# Shaping a minibinder against RsfS

The target is ribosomal silencing factor RsfS from Myxococcota.

Target sequence: MANQAEGARLKTESSSPSSQTPVVGRELALKIAEAALEKKATRIEIIDVRDKVDYTDYVVVMSGRSDRQVAAIAGGVEEDLKHKYGARCSGVEGLPQGNWVLLDFGDVVVHIFHQDTRGYYDLEALWLDADRVEFEGQQANEGFVFP

Starting binder sequence: PSKEEIVKELIEEVENSEYPSEYILVILQVLLKAYQEGDEEKIELAKKQLRKVVKEFKKEYPDSEVADKILEFV

The two are predicted to dock like this:
């Protein structure tokens, strides 16, 4: 039992767990974009829709190069957010087809398009008048969101 | 009934349908807001996109009565 006292002295820093609130809103959208970048999603846009609709706060749109990559991005985002932050989807649509996947996180709705399908639906046109959120790592090809 | 009231009813019908579609709900919510604000350009854009999405949905669920109602409205 002496090790317990020695361990306490060796851990002289008294740090509490980080005071972390649940990941919601803008921060949730940023974490989703980060996870999507790790899965090689492209053309990621974060759209602030808080004054445009009532069903969500942010819309995140992105592309995958194939239906299988779209599915992998969707699964990777969902698992990363769940495991790292306890953020769970309340709805998932578009699997296994992988043409257009929707992940509903409540505060954020994620749209993952096969690159050939994105232009057909042109979903972003609904929010041309909404602000885009800039985030780290978006500079791959044309990774910047226009101001 | 007004166009806004019709869209509210359609949203409820999709939510209560056998296969509620978040794709359709997303666009219906945009359309509702556009009617509330009188934004004619966004109304027409949302209707165009809703037709595309609902037609694809109907290929998967051909017996959807709410999809038929939406296509008739837009």
């Amino acid at each position: 039992m002496a090790n317990q006292a020695e361990g306490a002295r060796l851990k002289t820093e008294s740090s509490s767990p980080s005071s972390q609130t649940p990941v919601v809103g803008r921060e949730l959208a940023l974490k989703i974009a980060e996870a999507a970048l790790e899965k090689k999603a492209t053309r990621i846009e974060i759209i602030d829709v808080r004054d445009k609709v009532d069903y969500t706060d942010y819309v995140v749109v992105m592309s995958g190069r194939s239906d299988r990559q779209v599915a992998a991005i969707a699964g990777g985002v969902e698992e990363d957010l769940k495991h790292k932050y306890g953020a769970r989807c309340s709805g998932v649509e578009g699997l296994p087809q992988g043409n257009w996947v929707l992940l509903d996180f409540g505060d954020v709705v994620v749209h993952i398009f096969h690159q050939d399908t994105r232009g057909y639906y042109d979903l972003e046109a609904l929010w041309l008048d909404a602000d885009r959120v800039e985030f780290e790592g978006q500079q791959a090809n044309e990774g910047f969101v226009f101001p | 009934p007004s166009k806004e009231e019709i869209v509210k009813e359609l949203i409820e019908e999709v939510e209560n349908s056998e296969y509620p579609s978040e794709y359709i709900l997303v666009i219906l919510q945009v359309l509702l807001k556009a009617y509330q604000e009188g934004d004619e350009e966004k109304i027409e854009l949302a209707k165009k996109q809703l037709r595309k999405v609902v037609k694809e949905f109907k290929k998967e669920y051909p017996d959807s009565e709410v999809a038929d109602k939406i296509l008739e409205f837009v």

All structures here are computed, so every effect on binding is a prediction rather than a measurement.

## The target's strands and the edge of its helical patch

The first mutant combines Glu22Ala and Leu45Lys. Binder Glu22 touches target Glu93, Leu102 and Asp104, and its backbone hydrogen-bonds to Glu93; binder Leu45 grazes target Ala125 and Leu126. How does this mutant fare against the starting design?

Prediction: It fares worse. Ala22 keeps only target Leu102, while Lys45 remains peripheral. The lost backbone bond may matter, though neither change is tested alone.

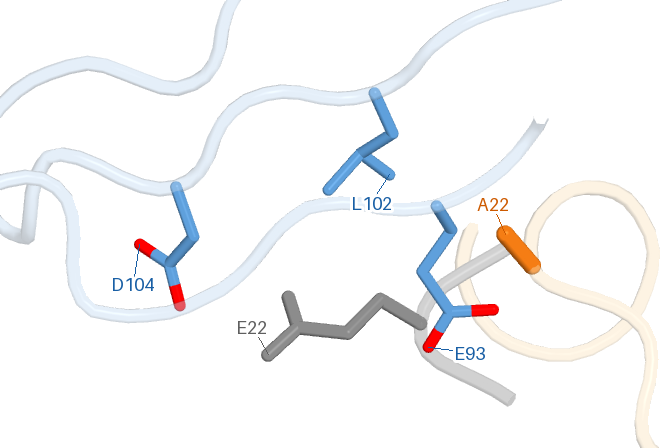
Glu22Ala beside target Glu93, Leu102 and Asp104, with the old side chain gray, the new one orange and target residues blue. Each close-up shows one of several predicted models, with close polar atoms joined by dashes; the text goes by what most predictions agree on, which may be fewer bonds.

Binder Tyr23 lies against target Glu93, Trp100 and Leu102, hydrogen-bonding to the backbones of Glu93, Gly94 and Trp100. What is the expected outcome of Tyr23Arg?

Prediction: Greatly improved binding, and the change is kept. Arg23 preserves the packing and the Trp100 bond, and engages target Glu93 through a salt bridge and its own backbone. Binder Ser21 also bonds to Glu93. This polar network around the acidic residue probably explains the gain.

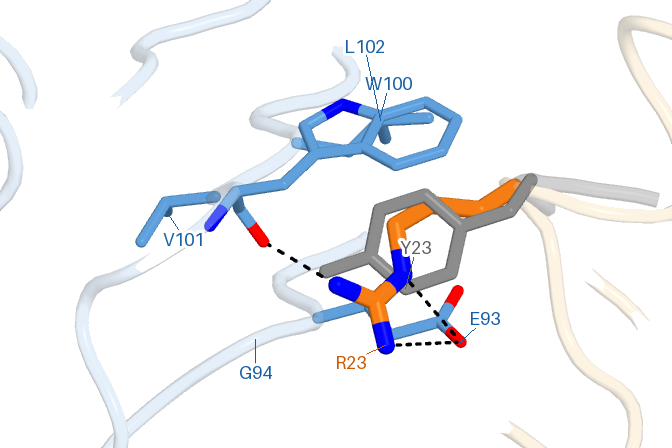
Tyr23Arg with target Glu93, Gly94, Trp100 and Leu102.

## The helical patch from target Tyr120 to Trp127

Binder Ala46 brushes target Leu126, and binder Val53 rests on target Trp100 and Tyr121. Would one anticipate Ala46Val with Val53Ile to bind less well than the best design so far?

Prediction: No, comparable binding is anticipated, and neither change is kept. The binder shifts, with Ile53 leaving target Tyr121 and binder Val26 trading target Tyr55 for Trp100 and Leu123. Gains and losses seem to cancel.

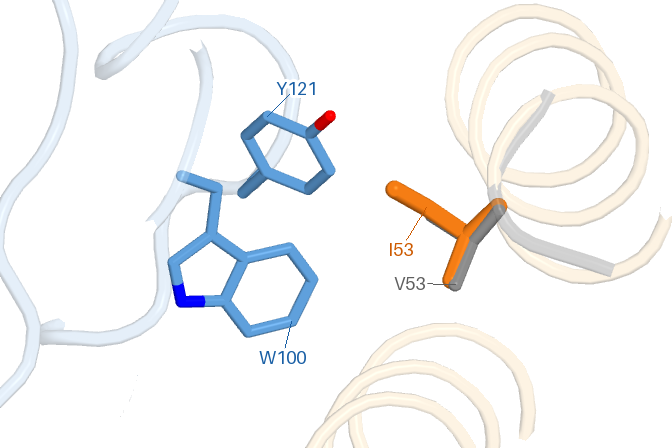
Val53Ile near target Trp100 and Tyr121, with the old binder overlaid on the new pose.

Binder Glu22 sits against target Leu102 and the like-charged Asp104. Binder Gln49 touches target Leu126 and bonds to the backbones of Tyr121 and Asp122. Is Glu22Gly with Gln49Lys harmful or helpful?

Prediction: Roughly neutral, so the pair is set aside. Gly22 loses its packing but retains the backbone bond to target Glu93, and Lys49 reproduces glutamine's bonds. Preserving these bonds may be enough.

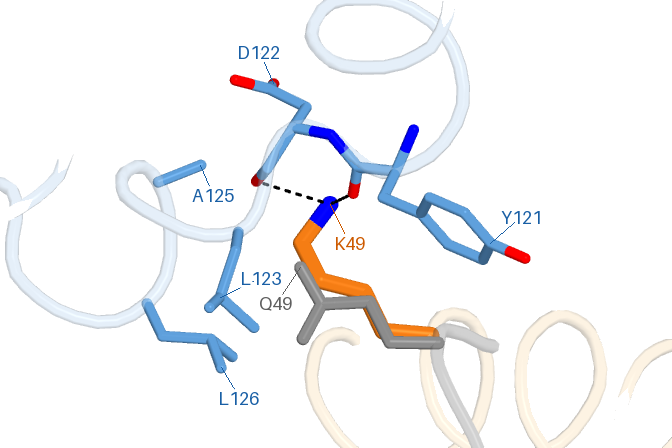
Gln49Lys with target Tyr121, Asp122 and Leu126.

Binder Val30 meets target Leu126 and Trp127. Binder Lys42 touches target Leu126, bonds to its backbone and forms a salt bridge with Asp129. Would Val30Ile with Lys42Gly bind more weakly or more strongly?

Prediction: Much more weakly, most likely. No reliable bound arrangement emerges, so there are no contacts to interpret. Glycine removes a side chain and may loosen the helix, while isoleucine may crowd the interface.

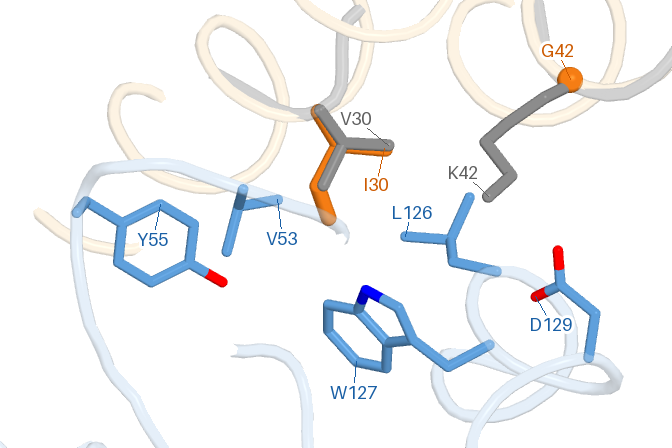
Val30Ile and Lys42Gly overlaid on the earlier pose, near target Leu126, Trp127 and Asp129.

Lys42Leu replaces that same lysine, and Glu56Leu replaces a binder residue that only skims target Tyr121. How does this pair compare with the best design so far?

Prediction: It fares worse. Leu42 still touches target Leu126 but cannot make lysine's hydrogen bond or salt bridge. Leu56 remains marginal and apparently offers no compensation.

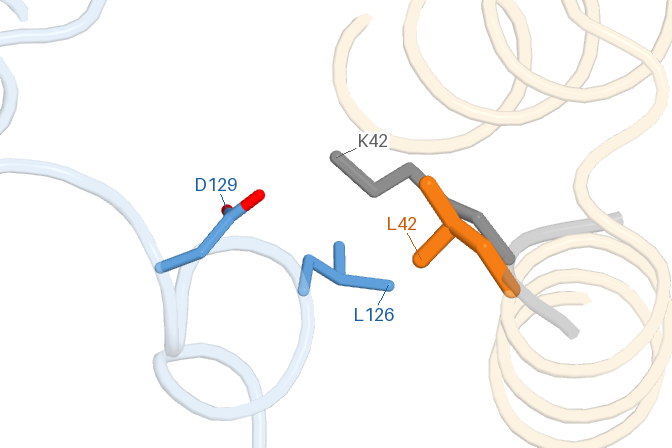
Lys42Leu beside target Leu126 and Asp129.

## The binder's second helix against target Glu93 and Tyr55

Binder Arg23 pairs with target Glu93, and binder Val30 contacts target Leu126 and Trp127. What is the expected outcome of Arg23Lys with Val30Thr?

Prediction: Probably improved binding, and both changes carry forward. Lys23 keeps arginine's packing and hydrogen bonds without the salt bridge, Thr30 touches only target Leu126, and binder Lys42 loses its bridge to target Asp129. These contacts do not explain the gain, but suggest that neither bridge is essential.

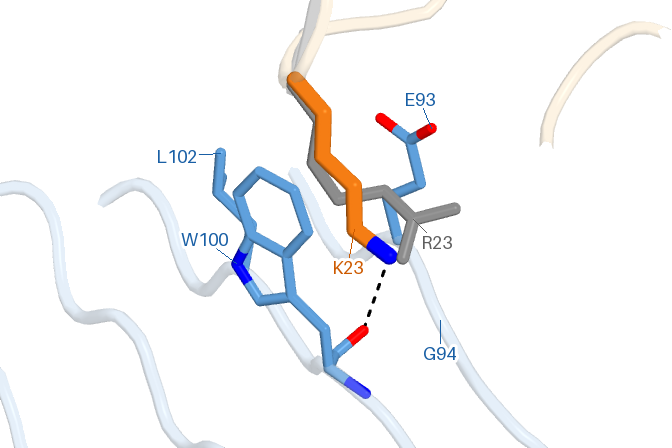
Arg23Lys with target Glu93, Trp100 and Leu102.

Binder Gln29 leans on target Tyr55. Would one anticipate weaker binding from Gln29Pro?

Prediction: Yes, weaker binding is anticipated. Pro29 still meets Tyr55, but binder Ile27 loses target Leu123, and binder Lys33 loses a salt bridge to target Asp54. Proline lacks a backbone amide hydrogen and probably distorts the helix.

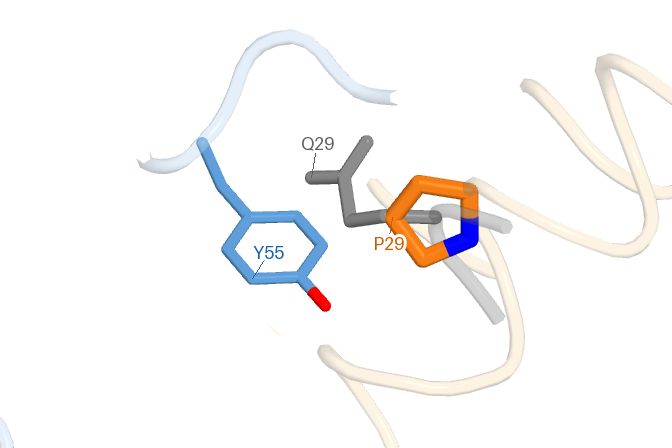
Gln29Pro beside target Tyr55.

Binder Glu22 and Lys23 both hydrogen-bond to target Glu93 through their backbones, and the lysine also bonds to the backbone of target Trp100. Is Glu22His with Lys23Phe harmful or helpful?

Prediction: Very harmful. His22 keeps glutamate's bond and packing, whereas Phe23 spreads over the target's strands but loses both bonds. Nonpolar contact seems a poor substitute there, although the changes are not separated.

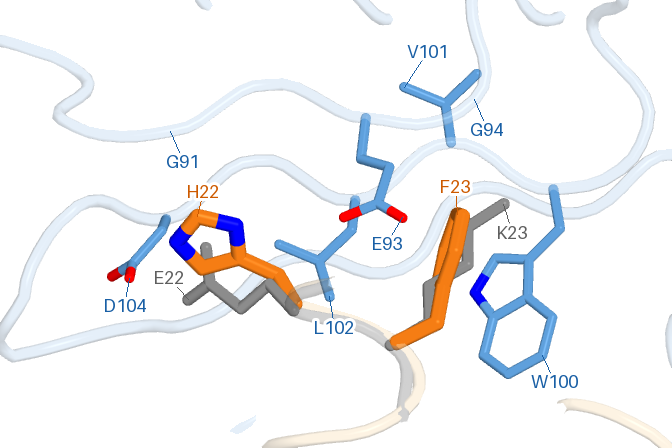
Lys23Phe and Glu22His with target Glu93, Trp100, Leu102 and Asp104.

Binder Val26 touches target Tyr55 and Leu102, while binder Glu56 hardly reaches target Tyr121. Would Val26Leu with Glu56Phe bind more weakly or more strongly?

Prediction: Probably neither, and the pair is not kept. Leu26 holds target Tyr55 and swaps Leu102 for Val109, plausibly an even exchange. Phe56 stays at the fringe.

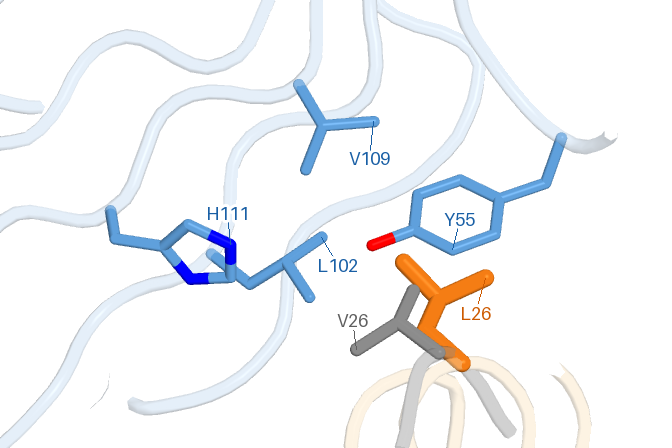
Val26Leu among target Tyr55, Leu102, Val109 and His111.

Gln29Asn and Glu56Asp shorten two binder side chains, one resting on target Tyr55 and the other grazing Tyr121. How does this mutant fare against the best design so far?

Prediction: It fares worse. Asn29 keeps its contact and Asp56 gains a hydrogen bond to target Tyr121, so the contacts give no explanation. Both new residues favor helices less than the old ones, which may be the cost.

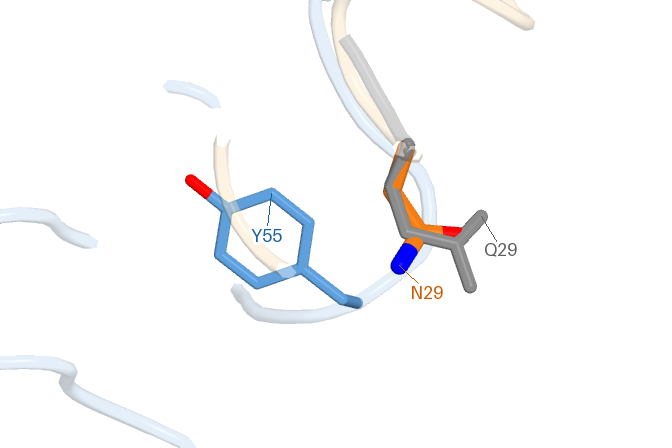
Gln29Asn beside target Tyr55.

Binder Glu22 contacts target Glu93, Leu102 and Asp104, and binder Ala46 lightly touches target Leu126. What outcome is expected from Glu22Ile with Ala46Leu?

Prediction: Greatly diminished binding. Ile22 meets target Tyr55, Leu102 and Val109, and Leu46 meets target Tyr121. The binder shifts, and its residues 22 and 23 both lose their backbone bonds to Glu93. Either new side chain could be pushing it out of register.

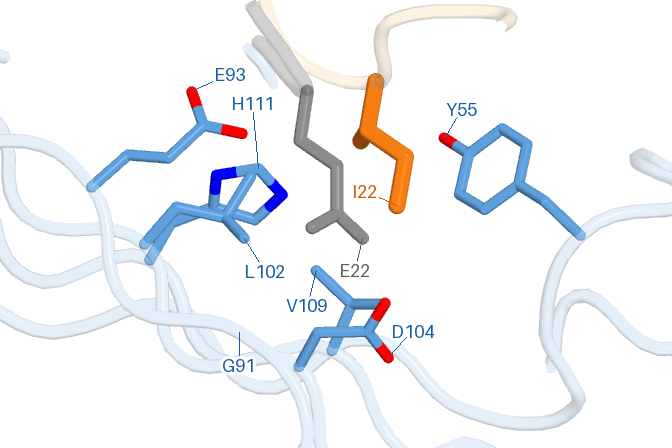
Glu22Ile with target Tyr55, Glu93, Leu102 and Val109.

Binder Ser21, in a loop, hydrogen-bonds to target Glu93, while binder Lys23 bonds to target Glu93 and Trp100. Would one anticipate Ser21Lys with Lys23Val to bind less well?

Prediction: Yes, far weaker binding is anticipated. Lys21 reaches Glu93 through its backbone, but Val23 merely rests on target Trp100 and Leu102. As with phenylalanine, the missing bonds at position 23 are a likely contributor.

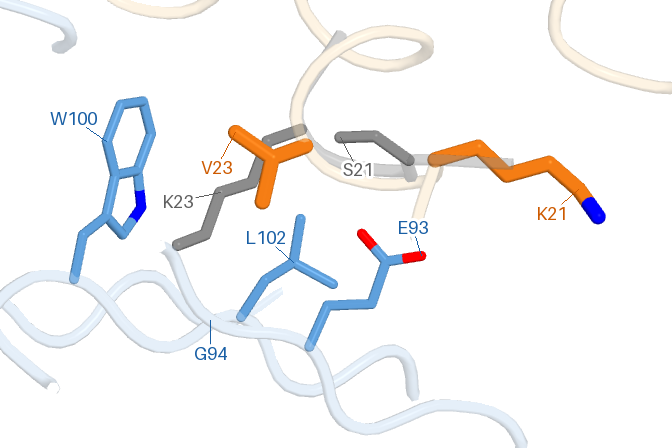
Lys23Val and Ser21Lys with target Glu93, Trp100 and Leu102.

Binder Glu22 lies on target Leu102 near the acidic Asp104, and binder Lys33 forms a salt bridge with target Asp54. Is Glu22Leu with Lys33Ala harmful or helpful?

Prediction: Helpful, and both changes are kept. Leu22 covers target Gly91 and Leu102 and preserves the backbone bond to Glu93, while Ala33 gives up its bridge. Replacing charge repulsion with nonpolar contact plausibly helps, though neither change can take sole credit.

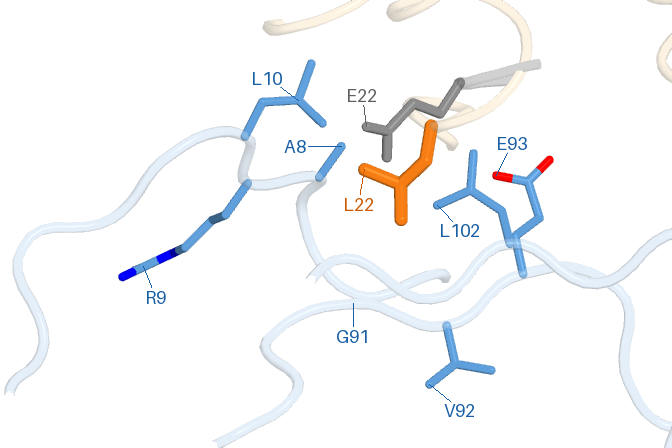
Glu22Leu with target Gly91, Glu93 and Leu102.

## The loop before the binder's second helix

Binder Pro20 makes no lasting contact with the target. Would Pro20Val bind more weakly or more strongly than the best design so far?

Prediction: Roughly equally, so proline stays. Val20 also finds no steady partner, and binder Ile27 regains target Leu123 without evident benefit.

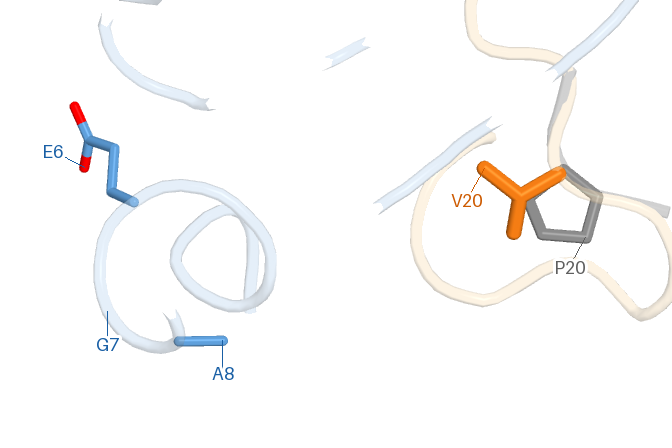
Pro20Val with target Glu6, Gly7 and Ala8.

Binder Glu18 and Tyr19 likewise lack stable target contacts. How does Glu18Pro with Tyr19Ala fare?

Prediction: About equally, and the pair is not adopted. Neither new residue engages the target, suggesting that this stretch contributes little to the interface.

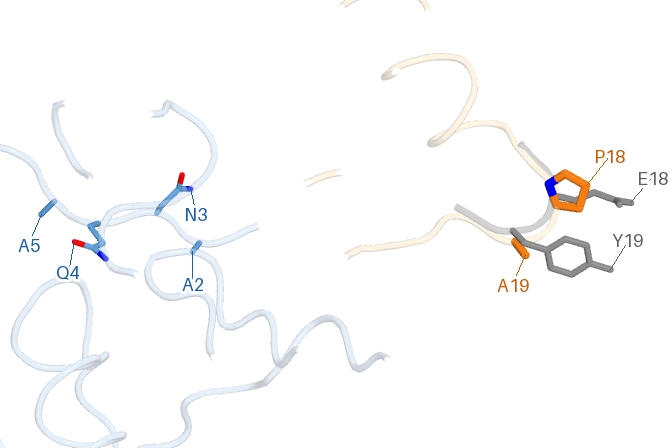
Tyr19Ala and Glu18Pro with target Ala2, Asn3, Gln4 and Ala5.

## Around target Tyr121 and Leu126

Binder Thr30 now touches target Leu126 and Trp127, and binder Ala46 just reaches Leu126. What is the expected outcome of Thr30Ile with Ala46Ile?

Prediction: Probably diminished binding. Both isoleucines meet target Tyr121, but binder residues 26, 30 and 42 lose their packing against target Leu102, Trp127 and Leu126, respectively. The added bulk may wedge the surfaces apart.

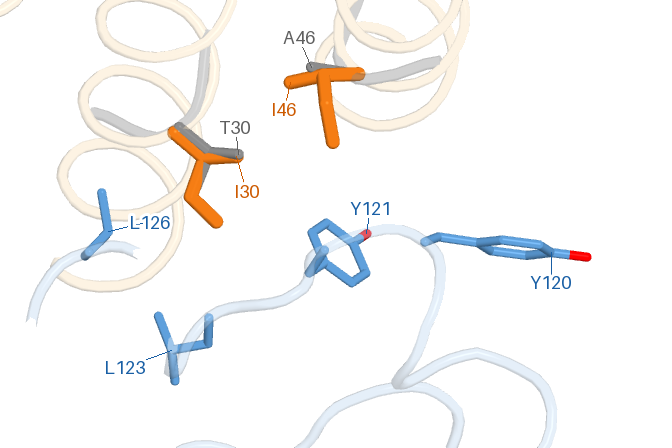
Thr30Ile and Ala46Ile near target Tyr121 and Leu126, with the old binder overlaid on the new pose.

Binder Lys23 bonds to target Glu93 and Trp100, and binder Gln49 to the backbones of target Tyr121 and Asp122. Would one anticipate weaker binding from Lys23His with Gln49Leu?

Prediction: No, comparable binding is anticipated, and the pair is not kept. His23 retains lysine's bonds and adds another to Glu93. Leu49 loses glutamine's bonds but lies against target Tyr121, Leu123 and Leu126. The changes may each be tolerated or may offset one another.

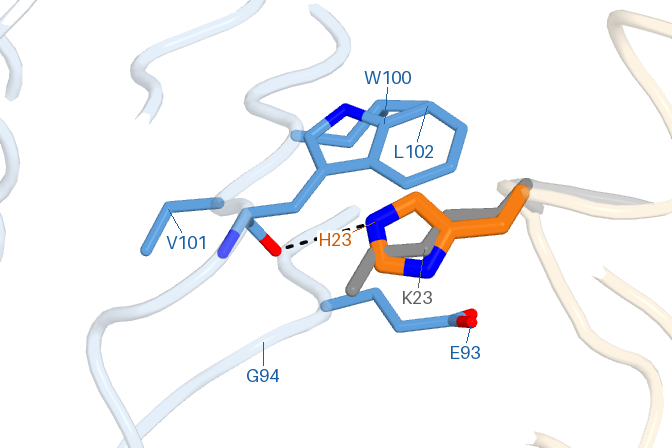
Lys23His with target Glu93, Trp100 and Leu102.

Ala46Glu puts a charge on the binder's third helix, where alanine skims target Leu126. Would this mutant bind more weakly or more strongly?

Prediction: Much more weakly, most likely. Glu46 finds no stable partner, and binder Lys42 and Leu45 both lose their packing against Leu126. A carboxylate, which prefers water, probably disrupts this nonpolar patch.

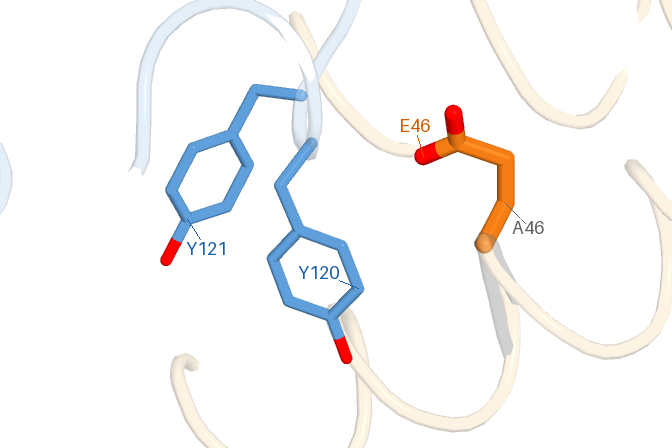
Ala46Glu near target Tyr120 and Tyr121, with the old binder overlaid on the new pose.

## The whole interface

The best design overall carries Glu22Leu, Tyr23Lys, Val30Thr and Lys33Ala. Its interface is modeled with confidence, and it is predicted to bind far better than the starting design.

Final binder sequence: PSKEEIVKELIEEVENSEYPSLKILVILQTLLAAYQEGDEEKIELAKKQLRKVVKEFKKEYPDSEVADKILEFV

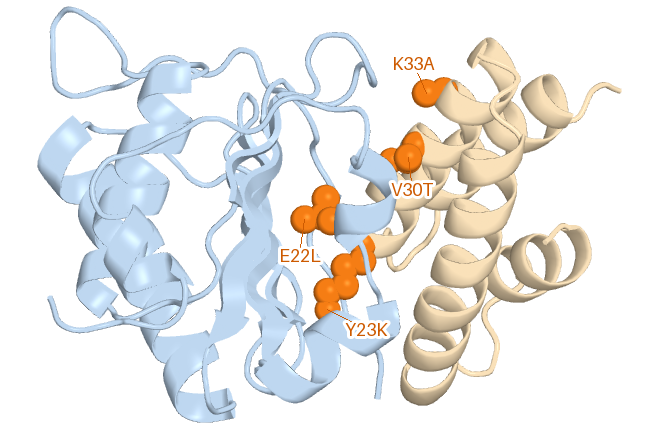
The final complex, with the target pale blue, the binder pale orange and side chains that differ from the start as orange spheres.

On the target's strands, the predictions favor hydrogen bonds to Glu93 from binder Ser21 and the backbones of positions 22 and 23. Position 23 does best with a nitrogen-bearing side chain that lies across target Trp100 and Leu102 and bonds to the Trp100 backbone: lysine, arginine or histidine. Leucine suits position 22, and valine or leucine at 26 joins Gln29 in covering target Tyr55.

On the target's helical patch, they favor compact binder residues, threonine at 30 and alanine at 46, with Lys42 bonding to the backbone of target Leu126. Binder Gln49 and Lys52 bond to the backbone of target Tyr120 through Asp122, while binder Leu45 and Val53 add nonpolar contact.

The clearest things to avoid in the binder are glutamate at 46 and proline at 29. On the less certain evidence of paired changes, the predictions also disfavor nonpolar residues at 23, isoleucine at 30, leucine or isoleucine at 46, and the loss of Lys42.